The target is the IS66 family insertion sequence element accessory protein TnpB, from an uncultured Sutterella species.

Target sequence: MKFPSGNRRITLVVSPVDLRSGYRSLSAIARAALDIDVESGKEIVVFISRRRTCCKVIWCDERGSATLIRGLHVGRFESFLARAEGPSTKHFTAADLEKFLDGDPIYVKRSGLLS

Starting minibinder sequence: QPLLVITFTEDTGAAIIRFSGADRFEFTLRDGRLTLYDARSGRPIKSLPAKSSRELLRAMAAGLEAAIRYYEERGDREAVEQGRRALRFLRRLR

Folding the sequences together gives this model.
């Protein structure tokens, strides 16, 4: 899935959050709990439901606030804490975010690596 | 309620792992090693391998346990409370 991330920093909230919350509530959580100002336009924050079947992505650009709501028909969004993959955080890019939003693994592995 | 977050940084090539209710402590994951820092002083507390999700969770718990012991000996009640809070939350994620 194409996603206009720009040069924004990506933060994944691994703890599940009640996704009935809208942009204002999620943005307030980011500010109050994480010291992240989504309104700066320099941050992308990803929230995941408890079963990892739904996520919300919040960000701002020069024209306004944005919320992406993404649900998977099959599979679950990746859990970084459940992967057996080694550290591959050097290059979490817009392409990795697009793979994540499709429910694909974002850590590249060869057949000789455990997951 | 504490939140566990991972922030990905291209500038440093590291992931930063934090608990919202335990701002005293911050983990940095780089090249398969997890290092726990006292975020107030910037001092490293513990560094452990973390090349799998199981190792990562174990390393985080071990780091927090080491921090709790260190600050108990120094009488830093706030750091001990924050470490215990983070450790309780981490163990519930399983």
């Amino acid at each position: 899935m194409k996603f206009p991330s720009g040069n924004r920093r990506i933060t994944l909230v691994v703890s599940p959050v009640d996704l009935r919350s809208g942009y204002r509530s999620l943005s307030a959580i980011a500010r109050a709990a994480l010291d992240i100002d989504v309104e700066s336009g320099k941050e992308i924050v990803v929230f995941i439901s408890r079963r990892r079947t739904c996520c919300k992505v919040i960000w701002c650009d020069e024209r306004g606030s944005a919320t992406l709501i993404r649900g998977l028909h099959v599979g679950r969004f990746e859990s970084f804490l459940a992967r057996a993959e080694g550290p591959s955080t050097k290059h979490f890019t817009a392409a990795d975010l697009e793979k994540f939003l499709d429910g694909d693994p974002i850590y590249v592995k060869r057949s000789g690596l455990l997951s | 309620q504490p939140l566990l977050v991972i922030t990905f940084t291209e500038d440093t090539g590291a992931a930063i792992i934090r608990f919202s209710g335990a701002d005293r402590f911050e983990f940095t994951l780089r090249d398969g090693r997890l290092t726990l820092y006292d975020a107030r002083s910037g001092r490293p507390i513990k560094s452990l391998p973390a090349k799998s999700s199981r190792e990562l969770l174990r390393a985080m718990a071990a780091g927090l346990e080491a921090a709790i012991r260190y600050y108990e000996e120094r009488g830093d009640r706030e750091a001990v409370e924050q470490g215990r809070r983070a450790l309780r939350f981490l163990r519930r994620l399983r």

All structures and outcomes here are computed predictions, and none has been checked by experiment.

Q: Is the binder predicted to bind better or worse after T9Q+R18L, taking the starting design as the reference?

A: Worse, apparently. In the reference, the binder's Arg18, on its second strand, hydrogen-bonds to the backbone of target Leu34, while the binder's loop residue Thr9 has no consistent partner. A leucine side chain cannot make that bond, which may explain the loss. However, the variant cannot be placed reliably on the target, and the effects of the two mutations cannot be separated.

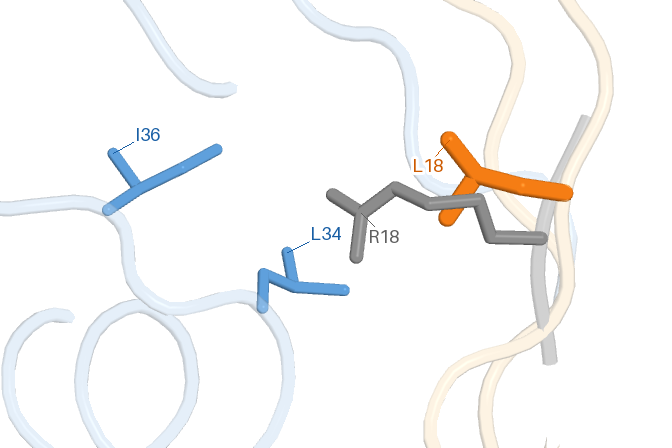
R18L near target Leu34 and Ile36, with the old side chain gray, the new one orange and target residues blue. Dashes in these pictures mark polar contacts in a single prediction; some don't hold up in repeat predictions, and the text doesn't count them.

Q: For predicted binding, is the L3F+I6L variant an upgrade or a downgrade?

A: A downgrade. The binder's Leu3, just before its first strand, rests against target Val13 and Leu34. Its Ile6, within that strand, pairs backbone to backbone with target Leu12 and touches Val14. Both mutations stay hydrophobic, but phenylalanine adds bulk and leucine lacks the β-branching that suits a strand. Either could spoil the fit, though the modelled complex is too uncertain to say which.

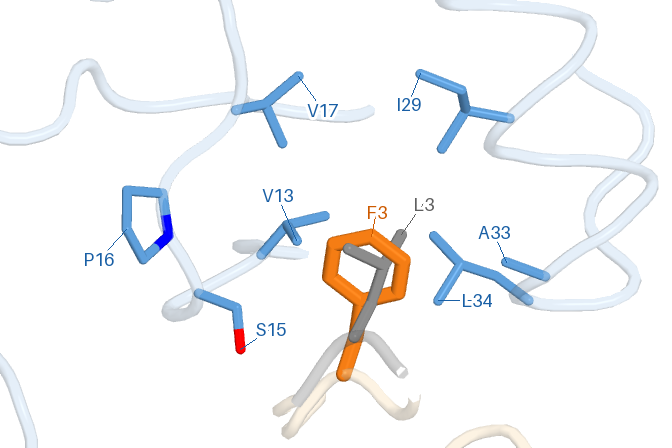
L3F with nearby target residues, including Val13, Ala33 and Leu34.

Q: True or false: V5A is predicted to strengthen binding.

A: True, modelled binding improves. Position 5 lies in the binder's first strand, and alanine still reaches target Val13 and Leu34, as valine does. Meanwhile, the binder's Leu3 trades its contact with target Leu34 for one with Ala33. A methyl group seems to be enough for this hydrophobic patch, and the smaller side chain may let the chains settle together more easily. The V5A variant becomes the reference.

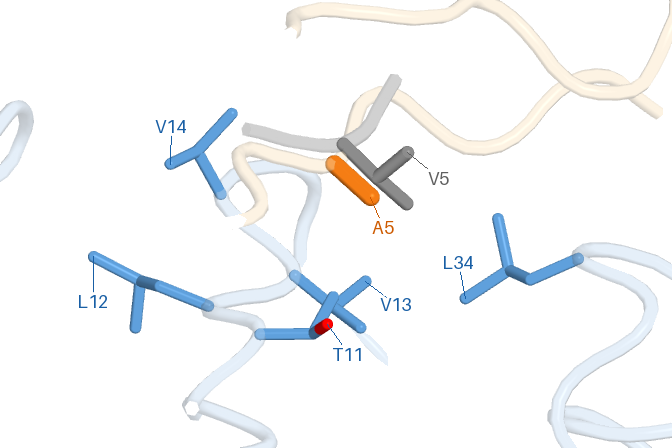
V5A beside the target stretch from Thr11 to Val14, and Leu34.

Q: With E10M+D31E, is modelled binding tightened or loosened?

A: Loosened greatly, by the look of it. Both positions are in binder loops: Glu10 only grazes target His91, and Asp31 has no lasting contact. Methionine removes a negative charge, while glutamate lengthens an acidic side chain. No dependable binding arrangement emerges, and the sparse original contacts do not explain so large a drop.

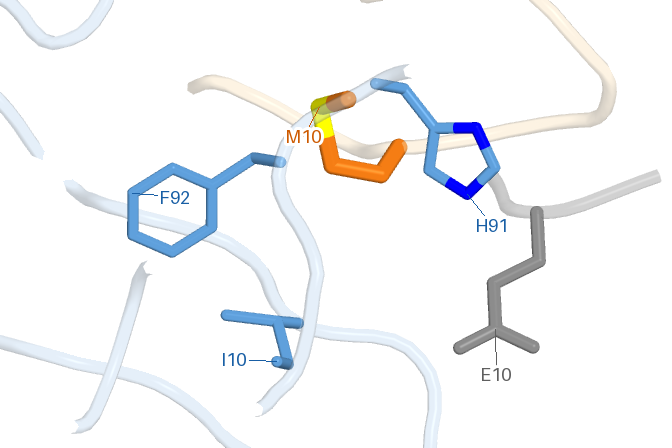
E10M, with the variant laid onto the reference's pose, near target Ile10, His91 and Phe92.

Q: What is the expected binding outcome of F89W?

A: Probably unchanged binding. Phe89, in the binder's second helix, leans on target Ser15, whereas the larger tryptophan keeps no regular contact. A ring against a small polar residue seems to contribute little here. The reference keeps Phe89.

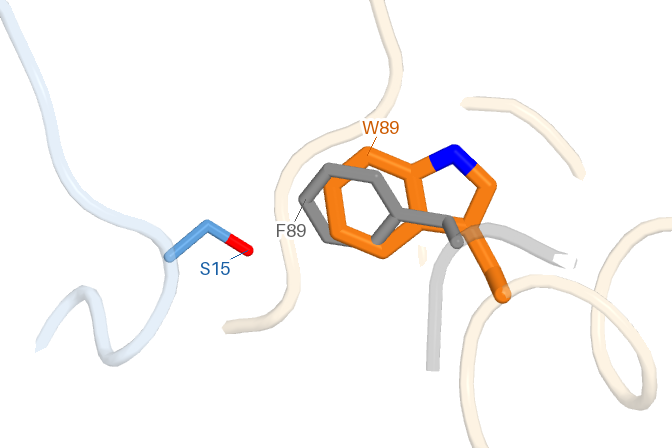
F89W near target Ser15.

Q: Is the L56T+L93E variant predicted to be a poorer binder than the reference?

A: No, a roughly equivalent one. Leu56, in the binder's first helix, brushes target Phe80, and Leu93, in its second, touches target Ser15. Neither polar replacement holds a contact. Elsewhere, the binder's Leu3 picks up target Ser15, and its Arg18 comes close to the similarly charged target Arg9. The helix contacts look dispensable, unless gains and losses cancel, and neither mutation is kept.

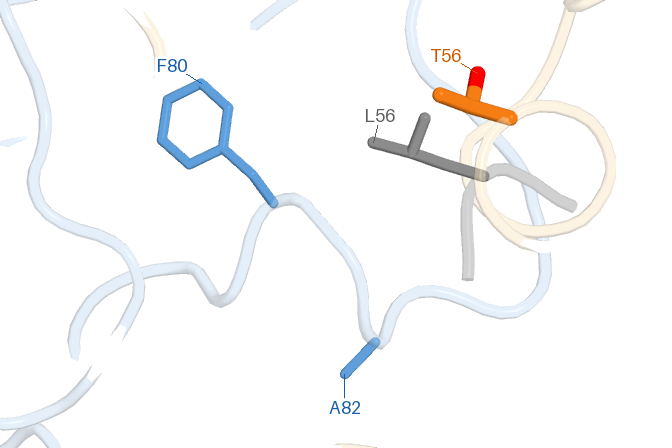
L56T near target Phe80 and Ala82.

Q: Would the binder be expected to bind better or worse after T7G?

A: Far worse. Thr7, in the binder's first strand, lies against target Arg9 and hydrogen-bonds to target Thr11. Glycine has no side chain for either job, and its flexibility tends to weaken a strand. These losses plausibly explain why the variant finds no convincing position on the target.

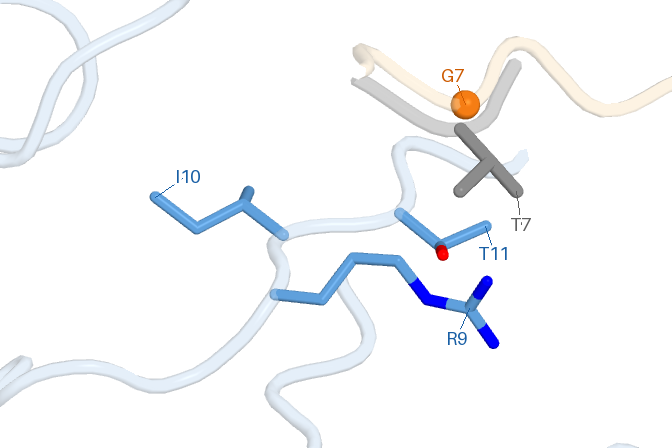
T7G opposite target Arg9, Ile10 and Thr11.

Q: For predicted binding, is the K51R variant an upgrade or a downgrade?

A: Neither; a sideways move. In the reference, the binder's loop residue Lys51 does not consistently engage the target, and arginine does not either. The mutation preserves the positive charge and finds no new partner, so Lys51 stays.

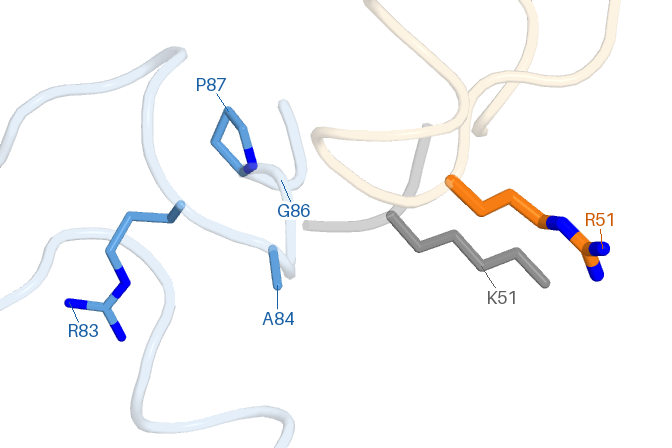
K51R near target Arg83, Ala84, Gly86 and Pro87.

Q: True or false: S20F is predicted to strengthen binding.

A: False; modelled binding gets weaker. Ser20, in a binder loop, sits against Ala33 in a target helix. A phenyl ring could in principle suit such a nonpolar neighbor, but there may be room only for a small side chain. Crowding remains an inference, since the variant's placement is unresolved.

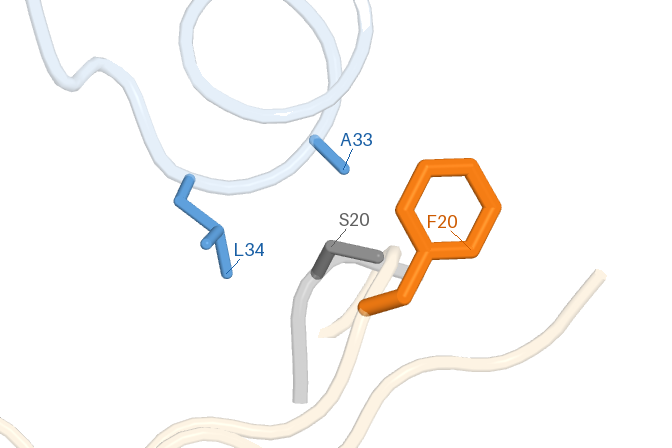
S20F beside target Ala33 and Leu34.

Q: With F8S, is modelled binding tightened or loosened?

A: Loosened, by the look of it. Phe8, in the binder's first strand, pairs through its backbone with target Ile10 and nestles against target Phe92. Serine preserves the pairing, touches target His91 and Phe92, and adds hydrogen bonds to their backbones. Those polar bonds apparently fall short of replacing the ring's broad nonpolar surface.

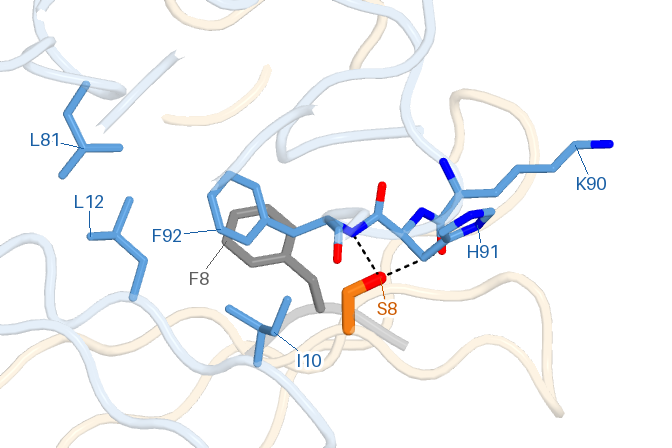
F8S among target residues including Ile10, Leu12, His91 and Phe92.

Q: What is the expected binding outcome of F8M+L57V?

A: Probably much diminished binding. Methionine keeps binder position 8 hydrophobic, but puts a flexible chain where a flat ring meets target Phe92. Leu57 has no persistent target contact in the reference, although valine suits helices less well and could unsettle the binder's first helix. With both mutations present and no trustworthy model of the complex, neither can be singled out.

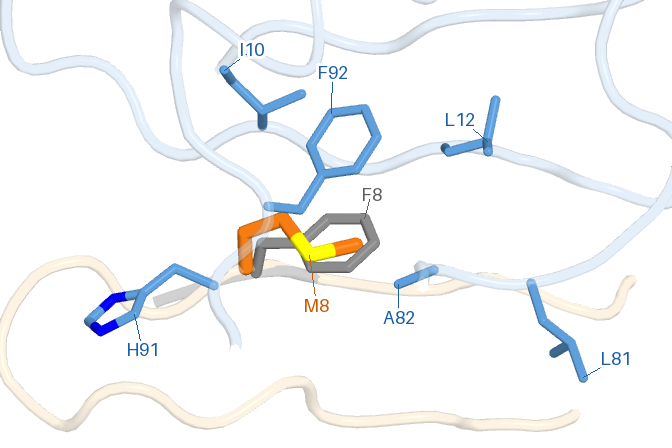
F8M among target residues including Ile10, Leu12, Leu81 and Phe92.

Q: Is the L4P+G13I variant predicted to be a poorer binder than the reference?

A: Yes, a poorer binder. Leu4, in the binder's first strand, makes backbone hydrogen bonds with target Val14 and Ser15 and also lies against Val14. Proline lacks the backbone NH used in strand pairing. The binder's Gly13 only skims target Thr89 and Lys90, but isoleucine would enlarge and stiffen its loop. Either mutation could be responsible, and how the variant docks is unclear.

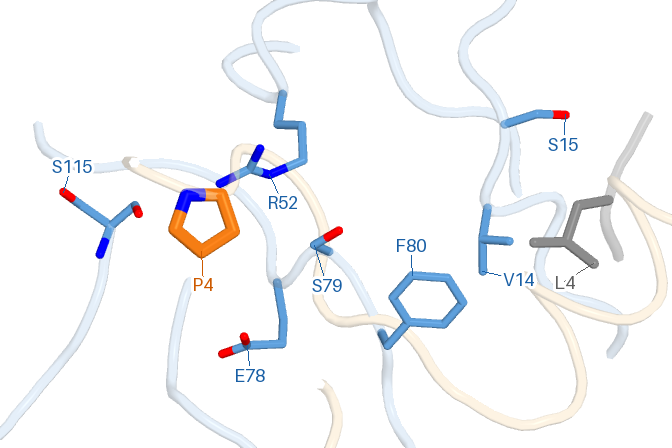
L4P, with the variant laid onto the reference's pose, near target residues including Val14, Ser15 and Phe80.

Q: Would the binder be expected to bind better or worse after L4T?

A: Far worse, apparently, and with no well-defined complex. Threonine suits strands and retains the backbone groups with which the binder's Leu4 bonds to target Val14 and Ser15. It is shorter and more polar, however. This suggests that backbone pairing alone is insufficient and that leucine's hydrophobic contact with target Val14 matters too.

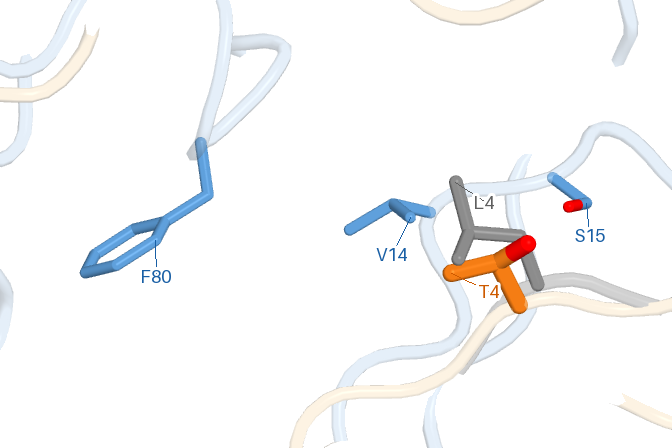
L4T near target Val14, Ser15 and Phe80.

Q: For predicted binding, is the F8Q variant an upgrade or a downgrade?

A: A steep downgrade. Glutamine puts a polar amide where the binder's ring meets target Phe92, and the pairing with target Ile10 can no longer be modelled with any assurance. Together with F8S, this points to a preference for an aromatic ring. Serine may fare less badly because it is small and finds compensating hydrogen bonds.

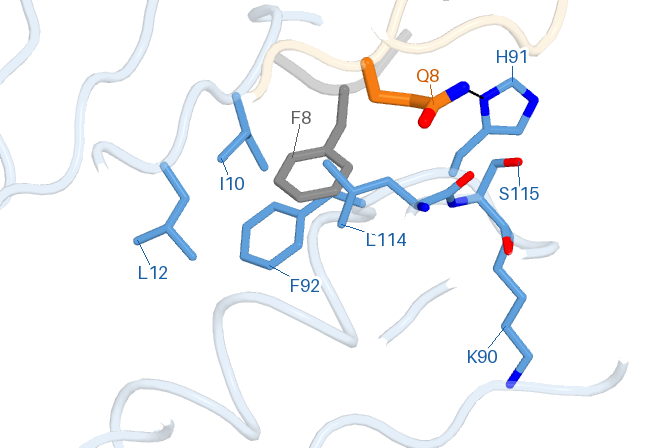
F8Q among target residues including Ile10, Leu12, His91 and Phe92.

Q: True or false: T9D is predicted to strengthen binding.

A: True, modelled binding improves greatly. The binder's Thr9 makes only glancing contact with target Arg9, and aspartate has no stable contact at all, so direct contacts do not explain the gain. The binder's Arg18 also comes close to target Arg9, which should be repulsive. A negative charge might ease that positively charged neighborhood, or aspartate might favor the loop's shape. The variant, carrying V5A+T9D, becomes the reference.

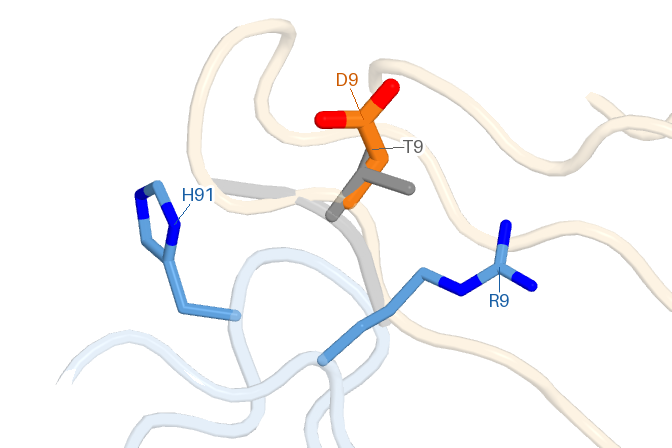
T9D near target Arg9 and His91.

Q: With E10P+T12N, is modelled binding tightened or loosened?

A: Tightened, by the look of it. In the reference, neither of these binder loop residues holds on to the target. Now Pro10 lies along target Asn7, Arg8 and Arg9, and the backbone of Asn12 hydrogen-bonds to target His91. The binder's Phe8 gains contact with target Leu12 and Pro87, while its Ile6 exchanges target Phe80 for Pro87. Proline's rigidity and asparagine's affinity for turns may shape the loop to fit, though neither mutation can be credited alone. Both join the reference.

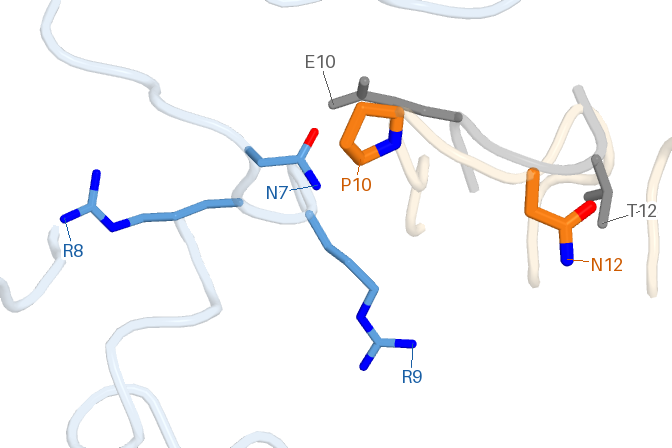
E10P+T12N with target Asn7, Arg8 and Arg9.

Q: What is the expected binding outcome of T7I?

A: Probably much diminished binding. Isoleucine at binder position 7 touches target Arg9, Thr11 and Ile36, but lacks threonine's hydrogen bond to Thr11. The binder's Ile6 and Phe8 both lose target Pro87, and Phe8 also loses His91, although its Leu93 gains target Leu81. Since glycine also fares badly here, the hydroxyl is the likely common factor, and extra nonpolar contact does not make up for it. Thr7 stays.

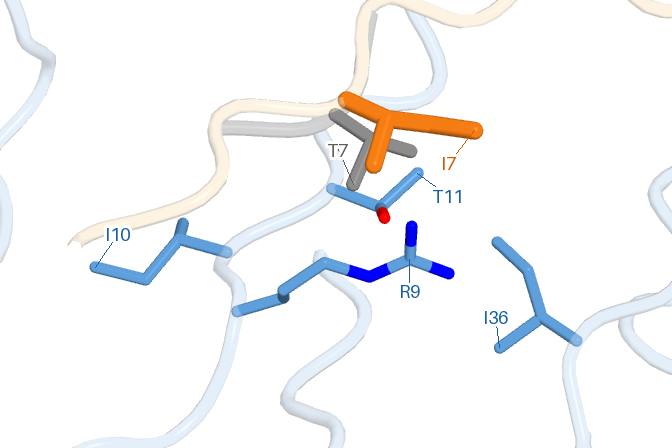
T7I among target Arg9, Ile10, Thr11 and Ile36.

The best design overall carries V5A+T9D+E10P+T12N. It is predicted to bind far better than the starting design, and its interface is modelled with confidence.

Final sequence: QPLLAITFDPDNGAAIIRFSGADRFEFTLRDGRLTLYDARSGRPIKSLPAKSSRELLRAMAAGLEAAIRYYEERGDREAVEQGRRALRFLRRLR

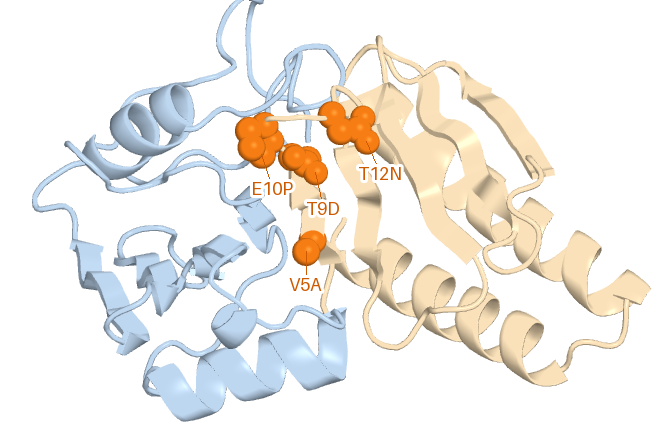
The whole final complex, with the target pale blue, the binder pale orange and side chains that differ from the start shown as orange spheres.

Q: What do the predictions favor in a binder for this target?

A: Above all, they favor a strand whose backbone pairs with the target from Ile10 to Ser15, through binder positions 4, 6 and 8. Along it, the preferred side chains are hydrophobic Leu4 against target Val14, small Ala5 against Val13 and Leu34, hydroxyl-bearing Thr7 bonded to Thr11, and aromatic Phe8 among Leu12, Pro87, His91 and Phe92.

In the following binder loop, they favor Asp9 and the combination of Pro10 and Asn12. In the final model, Asp9 does touch target Arg9, and the loop hydrogen-bonds to target Asn7 and His91. Near target Ala33, a small residue such as the binder's Ser20 is preferred. The binder's Leu3, Ile6 and Arg18 also look worth keeping, though each is changed only alongside another mutation.

The predictions argue against polar replacements for the binder's Leu4 or Phe8, removal of its Thr7 hydroxyl, and a bulky ring at position 20. Proline within the pairing strand is also suspect. Binder positions 51, 56, 89 and 93 tolerate the mutations tried, with no expected gain in binding.